# Redesigning a minibinder for a Microbacterium DUF3846 protein

The target is a DUF3846 domain-containing protein from Microbacterium.

Target sequence: MVQGIIIPADNTAPLRAAILDSLEDYQRAVGGWIEAVDIPDLGVTIYVNEEGLIRDLPFNRRATFLWRFHVPQARDARLVGDIVVVGLADDDGENTELPEDLR

Starting binder: MVNKKKLRKLKKKMRFLAKYFKKSNLDEAEELLEKAQEIYKELLEELNKYKPDILKNLDVYAEAFEIVHDGKQEIKKEVERRRRRRR

In silico complex, binder last:
Amino acid sequence: MVQGIIIPADNTAPLRAAILDSLEDYQRAVGGWIEAVDIPDLGVTIYVNEEGLIRDLPFNRRATFLWRFHVPQARDARLVGDIVVVGLADDDGENTELPEDLR
Amino acid sequence: MVNKKKLRKLKKKMRFLAKYFKKSNLDEAEELLEKAQEIYKELLEELNKYKPDILKNLDVYAEAFEIVHDGKQEIKKEVERRRRRRR
């Protein structure tokens, strides 16, 4: 189980701390099946609803900023829906806690 | 620590360029694109100074980035469109 955060797509909603133990916890947080987006320069992985664009989920300005700012190749990217942020996977492929300097 | 005054200044500069750009000719638009790119570079430099605070100030950073980035891209795409129609 790891500590992460949820970034709601609703910009008026604050970031929320989250404890993520099972796949179901991630799926519940994003509202469906997940897709991973790594941001190595920030030391994190973002989990997003893999069908978010098909389901017309709301634009997530804060998550999209994090991706575009740290990954210049993603300048046209759009992240939608609520998202989960955790640390990059370790050498064994396990998710890690959100980096301490970001908390 | 985040420099909110600097971010407001950069947002205002980009908004001003976008307004003037709508009334510009191609030569003026090319110059405005250069200025928009300079504003964007300055924004990136400012945001990189305080990287560890990025989640603590996410709303402020995301808003400033959106305004400046989207303004620059809007100007860039229109300049490219005008260049193609100049023939």

Nothing here was measured in a lab: all structures and binding effects are computational predictions.

## Trial 1: L58E + A62L

With L58E + A62L, the binder is predicted to bind far less readily than the starting design. Binder Leu58 originally nestles among target Leu15, Arg62, Phe65 and Leu66, while Ala62 lies against target Arg62 and Phe65. The mutant has no reliable modelled position on the target. A charge in a greasy pocket and extra bulk at a close approach are both plausible causes. The starting design remains the current lead.

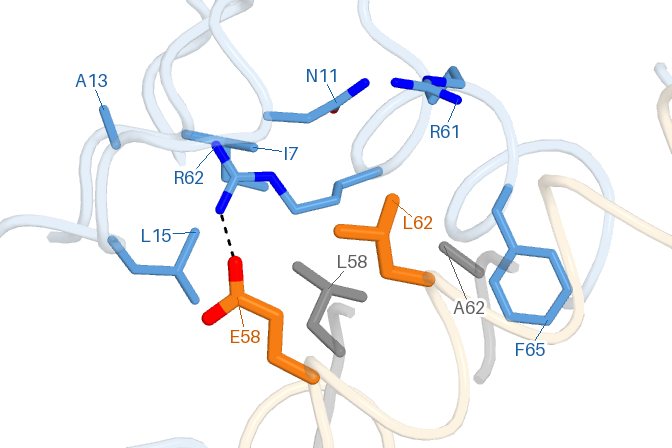
L58E + A62L near target Leu15, Arg61, Arg62 and Phe65, with old side chains in gray, new ones in orange and target residues in blue. Only one of the repeated predictions is pictured each time, with dashes for its possible hydrogen bonds; the discussion ignores those that don't recur across predictions.

## Trial 2: L58I + A62S

For L58I + A62S, the prediction is tighter binding. Binder Ile58 keeps the leucine's neighbors and its hydrophobic character. Ser62 preserves the alanine's contacts and adds a hydrogen bond to target Arg61, which its hydroxyl can make with little extra bulk. Elsewhere, binder Leu55 reaches target Leu15, while binder Glu66 loses its salt bridge to target Arg61.

The hydrogen bond is an appealing explanation, but the two mutations arrive together and neither can claim the gain alone. Both carry forward into the current lead.

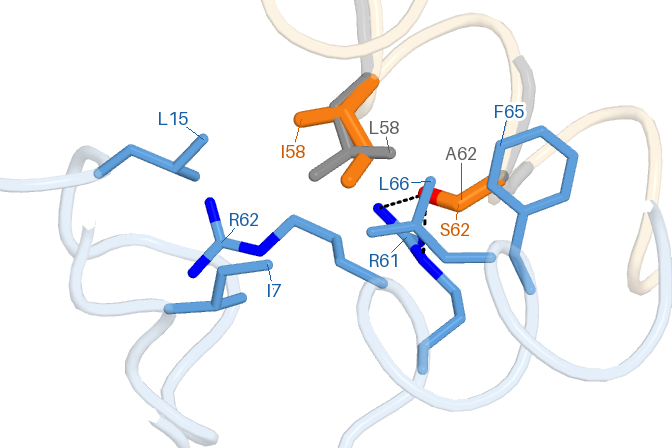
L58I + A62S beside target Leu15, Arg61, Arg62, Phe65 and Leu66.

## Trial 3: L44T + N48R

Computed binding for L44T + N48R is essentially unaltered. Binder Thr44 rests against target Phe69 as the leucine does, and Arg48, like the asparagine, only grazes that ring. Binder Lys51 gains a hydrogen bond to the backbone of target Asp41, while binder His69 loses contact with target Arg75. This edge of the interface seems tolerant of polar side chains. Neither mutation is kept.

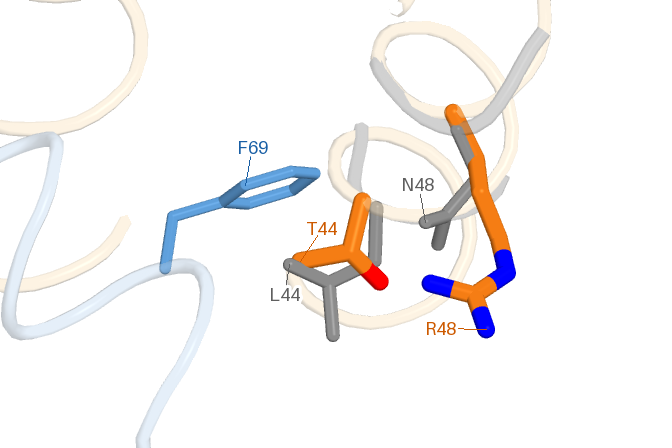
L44T + N48R next to target Phe69.

## Trial 4: F16K + Q73M + K76L

Carrying F16K + Q73M + K76L, the binder is expected to bind more readily. Binder Lys76 sits close to target Arg75, positive charge beside positive charge, and the neutral leucine removes that pairing without forming a lasting contact of its own. Binder Gln73 brushes target Arg75 and Asp76, whereas Met73 brushes only Asp76. Position 16 has no stable contact in either form.

Relief of charge repulsion is a reasonable inference, though K76L is not tested alone. All three mutations join the current lead.

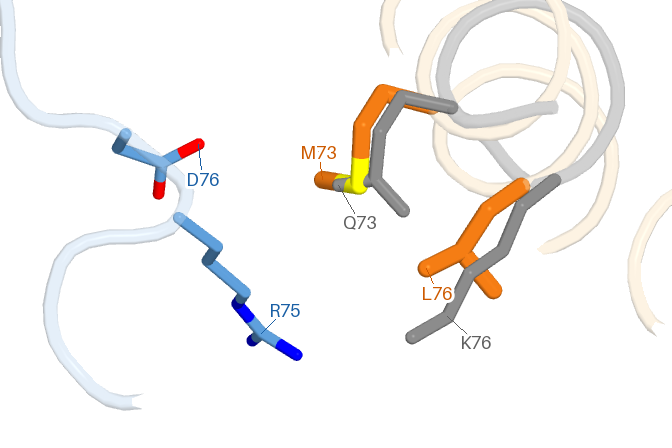
Q73M + K76L alongside target Arg75 and Asp76.

## Trial 5: D59T + F65I

D59T + F65I leaves the modelled binder holding the target far more loosely. Binder Asp59 forms a salt bridge with target Arg62, which neutral threonine cannot replace. Binder Phe65 spans target Phe65, Arg68 and Phe69, but isoleucine reaches only the target's Phe65.

The losses spread: binder Leu47 leaves target Phe65, and binder Ser62 loses its hydrogen bond to target Arg61. A restored salt bridge from binder Glu66 to that arginine evidently cannot compensate. Either mutation could be costly, and both are dropped.

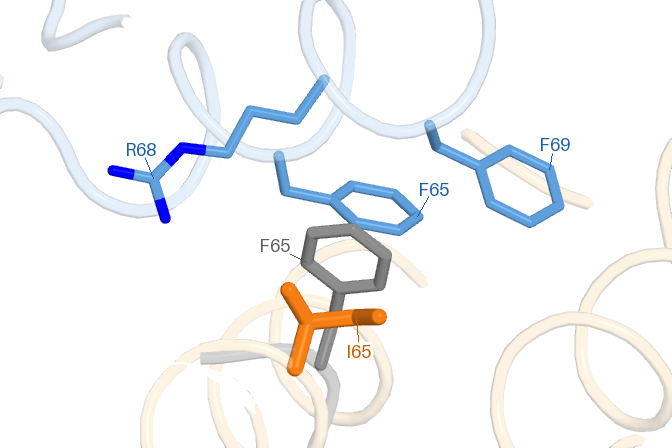
F65I facing target Phe65, Arg68 and Phe69.

## Trial 6: L44E + E63A + K77G

The computed result for L44E + E63A + K77G is about the same binding as the current lead. Even a glutamate at binder position 44 stays against target Phe69, perhaps because its carbon stem can touch the ring while its charge stays in water. Ala63 gives up most of the glutamate's contact with target Arg61, and Gly77 loses a faint touch on target Asp76. These side chains look peripheral, and the lead is unchanged.

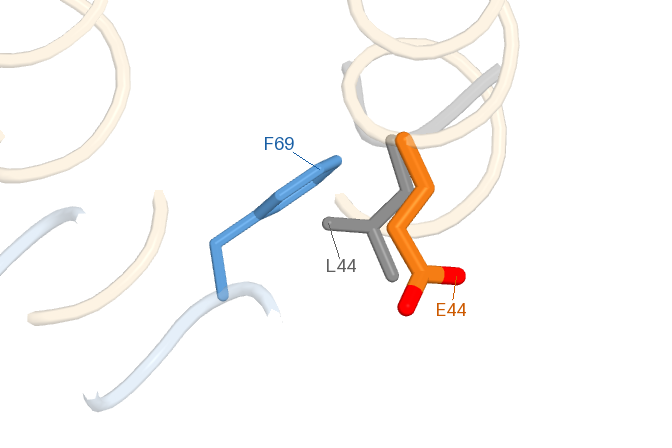
L44E beside target Phe69.

## Trial 7: F21Y + E63N + E66G

With F21Y + E63N + E66G, the binder is predicted to bind much as before. Binder Glu63 and Glu66 both lean against target Arg61. Asn63 hardly reaches it, and Gly66 has no side chain to offer. Position 21 makes no lasting contact either way.

Acids beside an arginine might look essential, but neither forms a salt bridge in the lead, which may be why they can go at little cost. The mutations are not adopted.

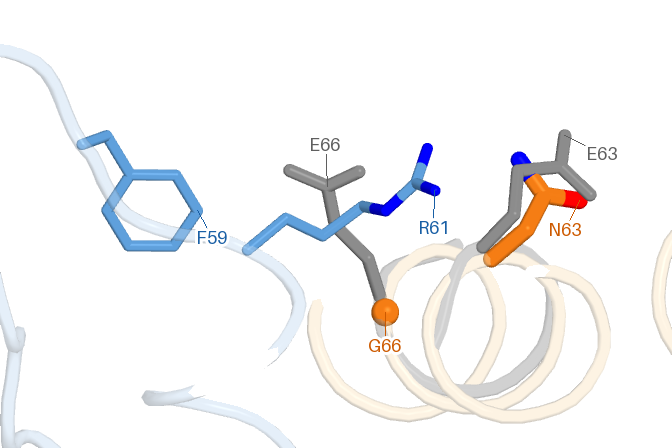
E63N + E66G near target Phe59 and Arg61.

## Trial 8: P52N + S62L + F65H

For P52N + S62L + F65H, the model indicates looser binding. Binder Leu62 keeps the serine's neighbors but cannot make its hydrogen bond to target Arg61. His65, smaller and more polar than phenylalanine, holds on to target Phe65 but loses target Arg68 and Phe69.

Binder Asn52 makes fuller contact with target Asp101 than the proline does, and binder Ile54 shifts from target Phe69 toward Leu42 and His70. These new contacts apparently do not repay the central losses, so the current lead stands.

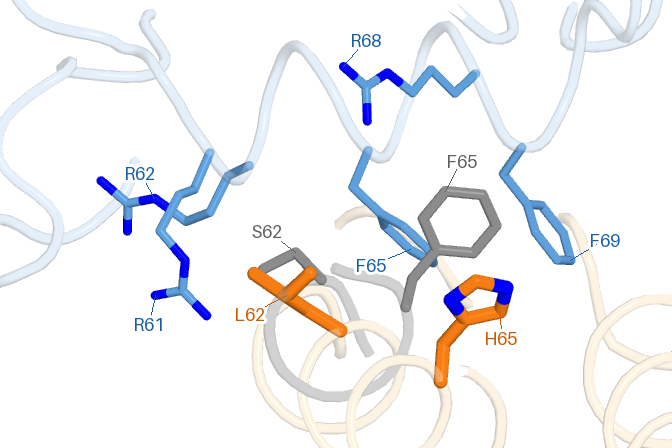
S62L + F65H among target Arg61, Arg62, Phe65, Arg68 and Phe69.

## Trial 9: N48Q + Y61D + S62V

Computed binding for N48Q + Y61D + S62V is much weaker. Binder Tyr61 lies against target Phe65, while the short, charged aspartate makes no lasting contact. Val62 forfeits both the hydrogen bond to target Arg61 and the contact with target Arg62, and Gln48 only skims target Phe69.

Binder Leu47 also slips off target Phe65. Uncovering that ring is a likely part of the cost, although the mutations cannot be separated here. None is kept.

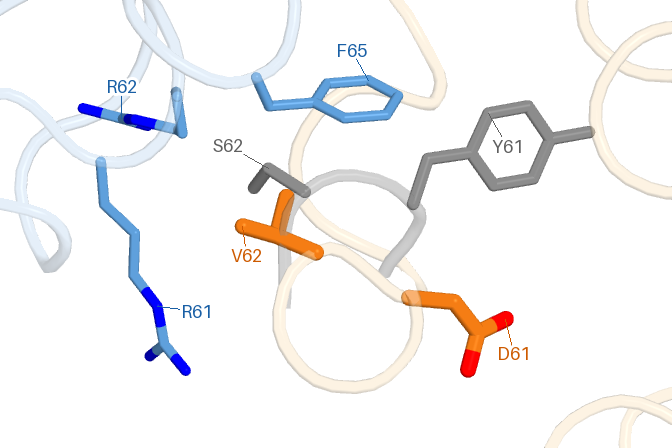
S62V + Y61D by target Arg61, Arg62 and Phe65.

## Trial 10: K51Q + H69W

Given K51Q + H69W, the binder is expected to bind about as readily as the current lead. Binder His69 hydrogen-bonds to target Arg68 and the backbone of target Arg75. Tryptophan loses those bonds but lies against both arginines, as a broad aromatic ring often can. Binder Gln51 settles against target Phe69, where the lysine only brushes target His70.

Meanwhile, binder Asp70 loses its salt bridge to target Arg68. Gains and losses may simply cancel, and the lead stays.

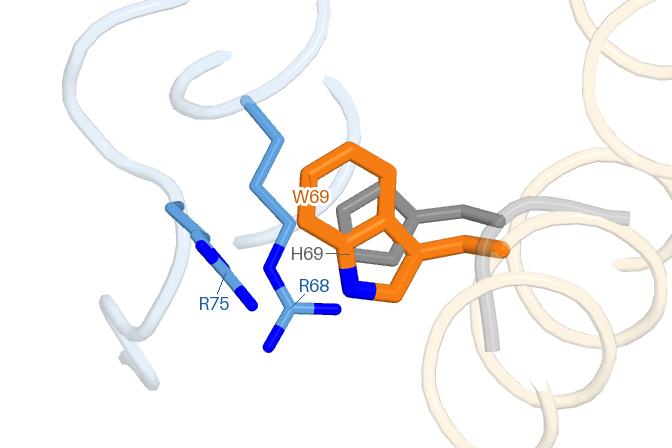
H69W next to target Arg68 and Arg75.

## Trial 11: K51R + L55F + D70N

K51R + L55F + D70N has modelled binding on a par with the current lead. Binder Arg51 hydrogen-bonds to the backbone of target Asp41 and touches target Leu42. Phe55 keeps the leucine's contacts with target Leu15, Leu66 and Leu102 but loses Ile5, so this hydrophobic patch seems able to take a larger side chain.

Neutral Asn70 gives up the salt bridge to target Arg68, which again looks dispensable, at least alongside other changes. Nothing carries forward.

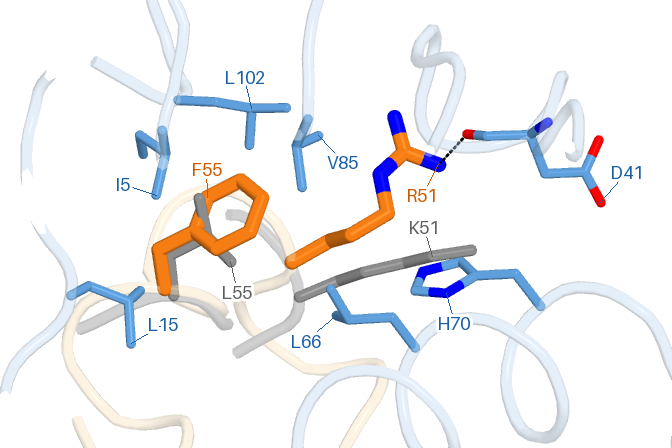
L55F + K51R with target Ile5, Leu15, Asp41, Leu66, His70 and Leu102.

## Trial 12: N48S + Y61M + I67V

The computation for N48S + Y61M + I67V gives tighter binding. Binder Met61 takes over the tyrosine's contact with target Phe65. Ser48 has less contact with target Phe69 than the asparagine, while binder Lys51 now rests against that ring. Position 67 has no stable contact before or after.

Flexible, hydrophobic methionine may fit the target's ring more comfortably, but the contacts do not clearly explain the gain. All three mutations enter the current lead.

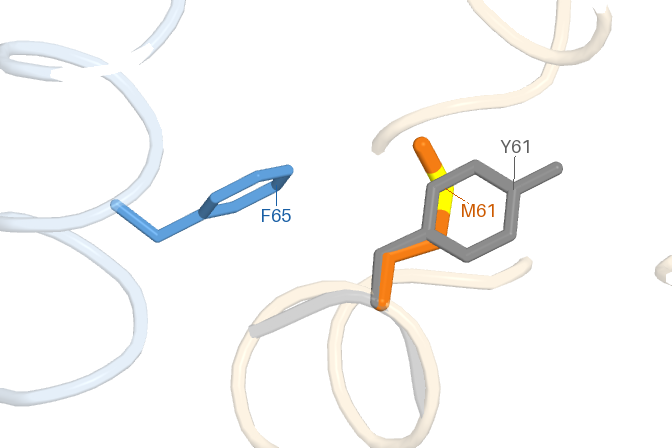
Y61M against target Phe65.

## Trial 13: L55Q + S62T + F65N

With L55Q + S62T + F65N, the binder is predicted to bind far less readily, and no dependable complex emerges. In the lead, binder Leu55 sits among target Ile5, Leu15, Leu66 and Leu102, and binder Phe65 covers the target's Phe65 and Phe69. Polar amides are probably poor substitutes on both greasy surfaces. Thr62 keeps a hydroxyl but adds a methyl group, whose effect cannot be read separately. The lead is retained.

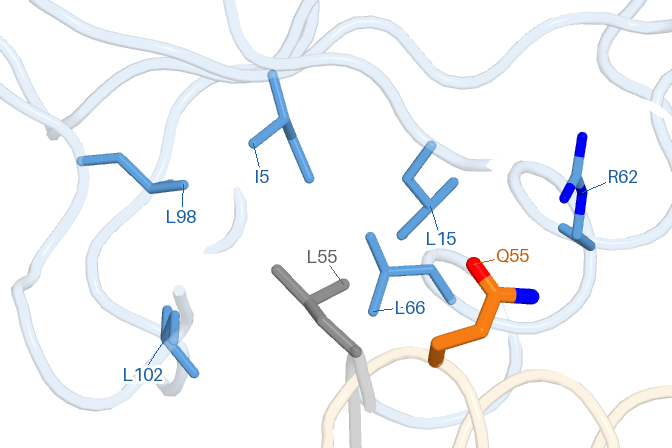
L55Q amid target Ile5, Leu15, Leu66 and Leu102.

## Trial 14: K12R + L44V

For K12R + L44V, predicted binding matches the current lead. Neither lysine nor arginine at binder position 12 makes a lasting contact. Val44 still touches target Phe69, as threonine and glutamate do, reinforcing the idea that this position is undemanding. The pair is set aside.

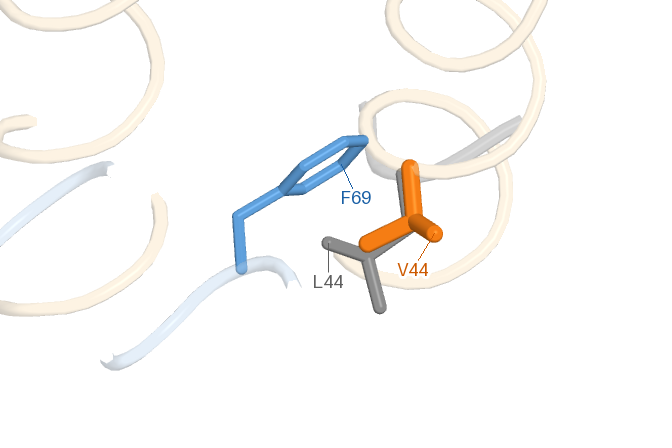
L44V adjacent to target Phe69.

## Trial 15: L47I + I58T + F65I

Computed binding for L47I + I58T + F65I is far weaker, and the binder's placement becomes uncertain. In the lead, binder Leu47 and Phe65 both touch target Phe65 and Phe69, so these mutations reshape the covering of those rings from two sides. Threonine also puts a hydroxyl where binder Ile58 meets target Leu15 and Leu66. Any of the three could contribute, and all are discarded.

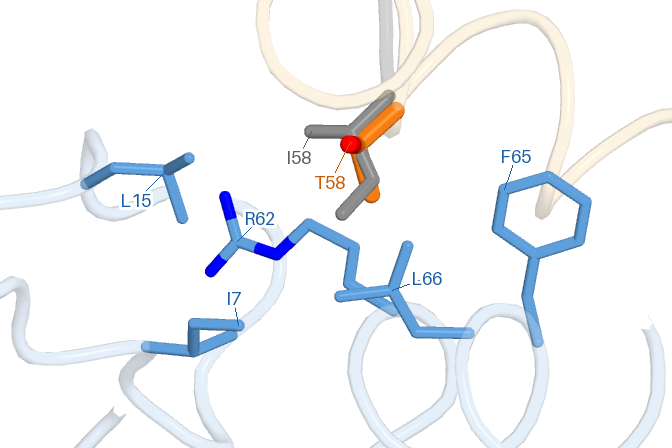
I58T near target Leu15, Arg62, Phe65 and Leu66.

## Trial 16: L47K + I58L + F65V

Bearing L47K + I58L + F65V, the binder is expected to bind much less readily, again without a trustworthy modelled complex. Leucine at binder position 58 fits the same pocket in the starting design, making it the least likely culprit. Suspicion falls on Lys47, which brings a charge toward target Phe65 and Phe69, and on Val65, which is much smaller than the ring it replaces. The current lead holds.

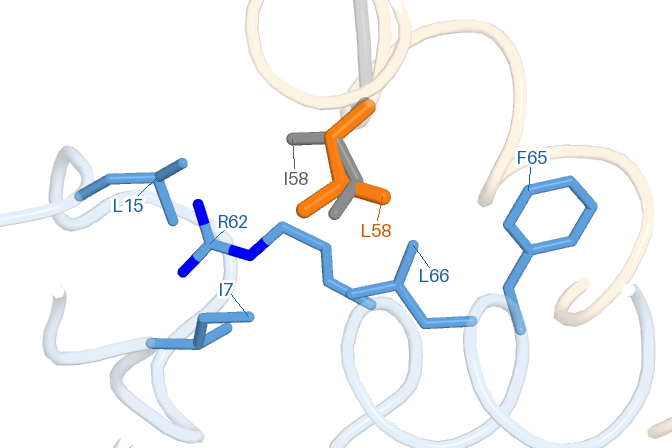
I58L with target Leu15, Arg62, Phe65 and Leu66.

## Trial 17: S62E + F65V + E66D

S62E + F65V + E66D is modelled as binding far more loosely. Binder Glu62 trades the serine's hydrogen bond for a salt bridge to target Arg61 but loses contact with target Arg62. Val65 reaches only target Phe65, and the shorter Asp66 falls away from target Arg61. Binder Ile58 also separates from target Leu66.

The new salt bridge does not rescue the design, probably because too much close contact is lost around it. These mutations are dropped.

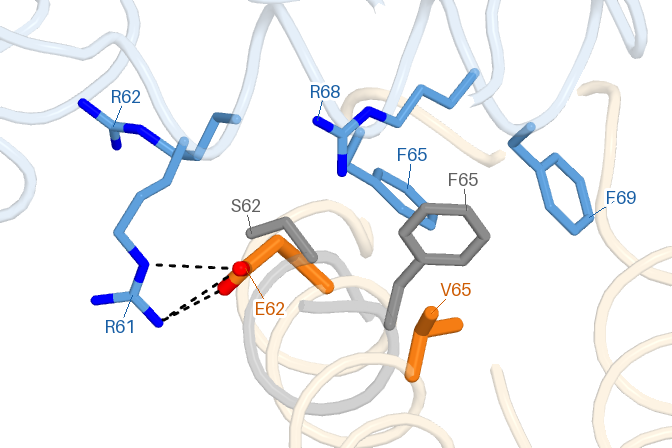
S62E + F65V opposite target Arg61, Arg62, Phe65, Arg68 and Phe69.

## Trial 18: L44V + M61V

The computed outcome for L44V + M61V is weaker binding. Binder Val44 still touches target Phe69 and Val61 still touches target Phe65, but binder Lys51 and Ile54 both leave target Phe69.

Because L44V makes little difference to this same lead in trial 14, M61V is the likelier cause. Short, branched valine may lack the reach of methionine, and it also favors helices less. The current lead stays.

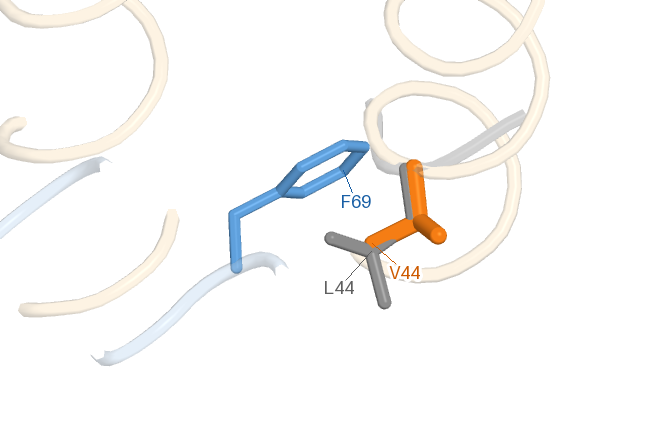
L44V alongside target Phe69.

## The final design

The best design is the lead from trial 12, carrying F16K + N48S + L58I + Y61M + A62S + I67V + Q73M + K76L. It is predicted to bind far better than the starting design, with a confidently modelled interface.

Final binder: MVNKKKLRKLKKKMRKLAKYFKKSNLDEAEELLEKAQEIYKELLEELSKYKPDILKNIDVMSEAFEVVHDGKMEILKEVERRRRRRR

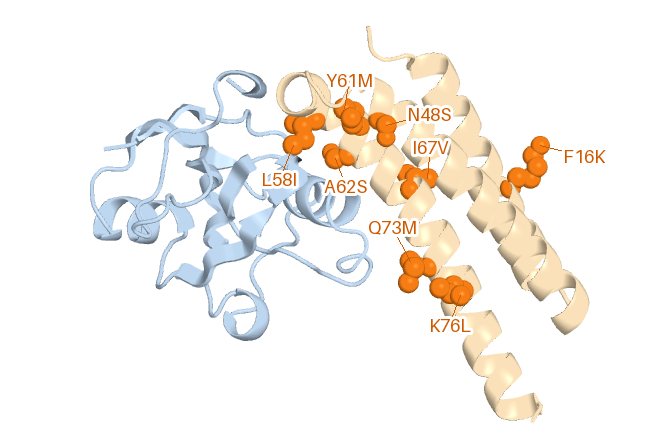
The whole final complex, with the target in pale blue, the binder in pale orange and side chains that differ from the start as orange spheres.

## What this target wants from a binder

The predictions favor hydrophobic coverage of target Phe65 and Phe69 and the neighboring patch around Leu15 and Leu66. Binder Leu47, Ile54, Leu55, Ile58, Met61 and Phe65 provide it. Position 55 tolerates leucine or phenylalanine, position 58 accommodates isoleucine or leucine, and position 61 seems to prefer a long, uncharged side chain. Phenylalanine is the choice at binder position 65: every design replacing it fares worse, although always with other mutations present.

Around that core, the models favor a small residue at binder position 62, with serine able to hydrogen-bond to target Arg61. Binder Asp59 is worth keeping for its salt bridge to target Arg62, and a neutral residue at position 76 avoids a like charge beside target Arg75. Binder positions 44, 48, 51, 63, 66, 69 and 70 appear more forgiving.

The predictions argue against charged or polar side chains in the hydrophobic core, larger ones at binder position 62 and smaller ones at 65. New salt bridges and edge contacts are not predicted to make up for a disrupted center.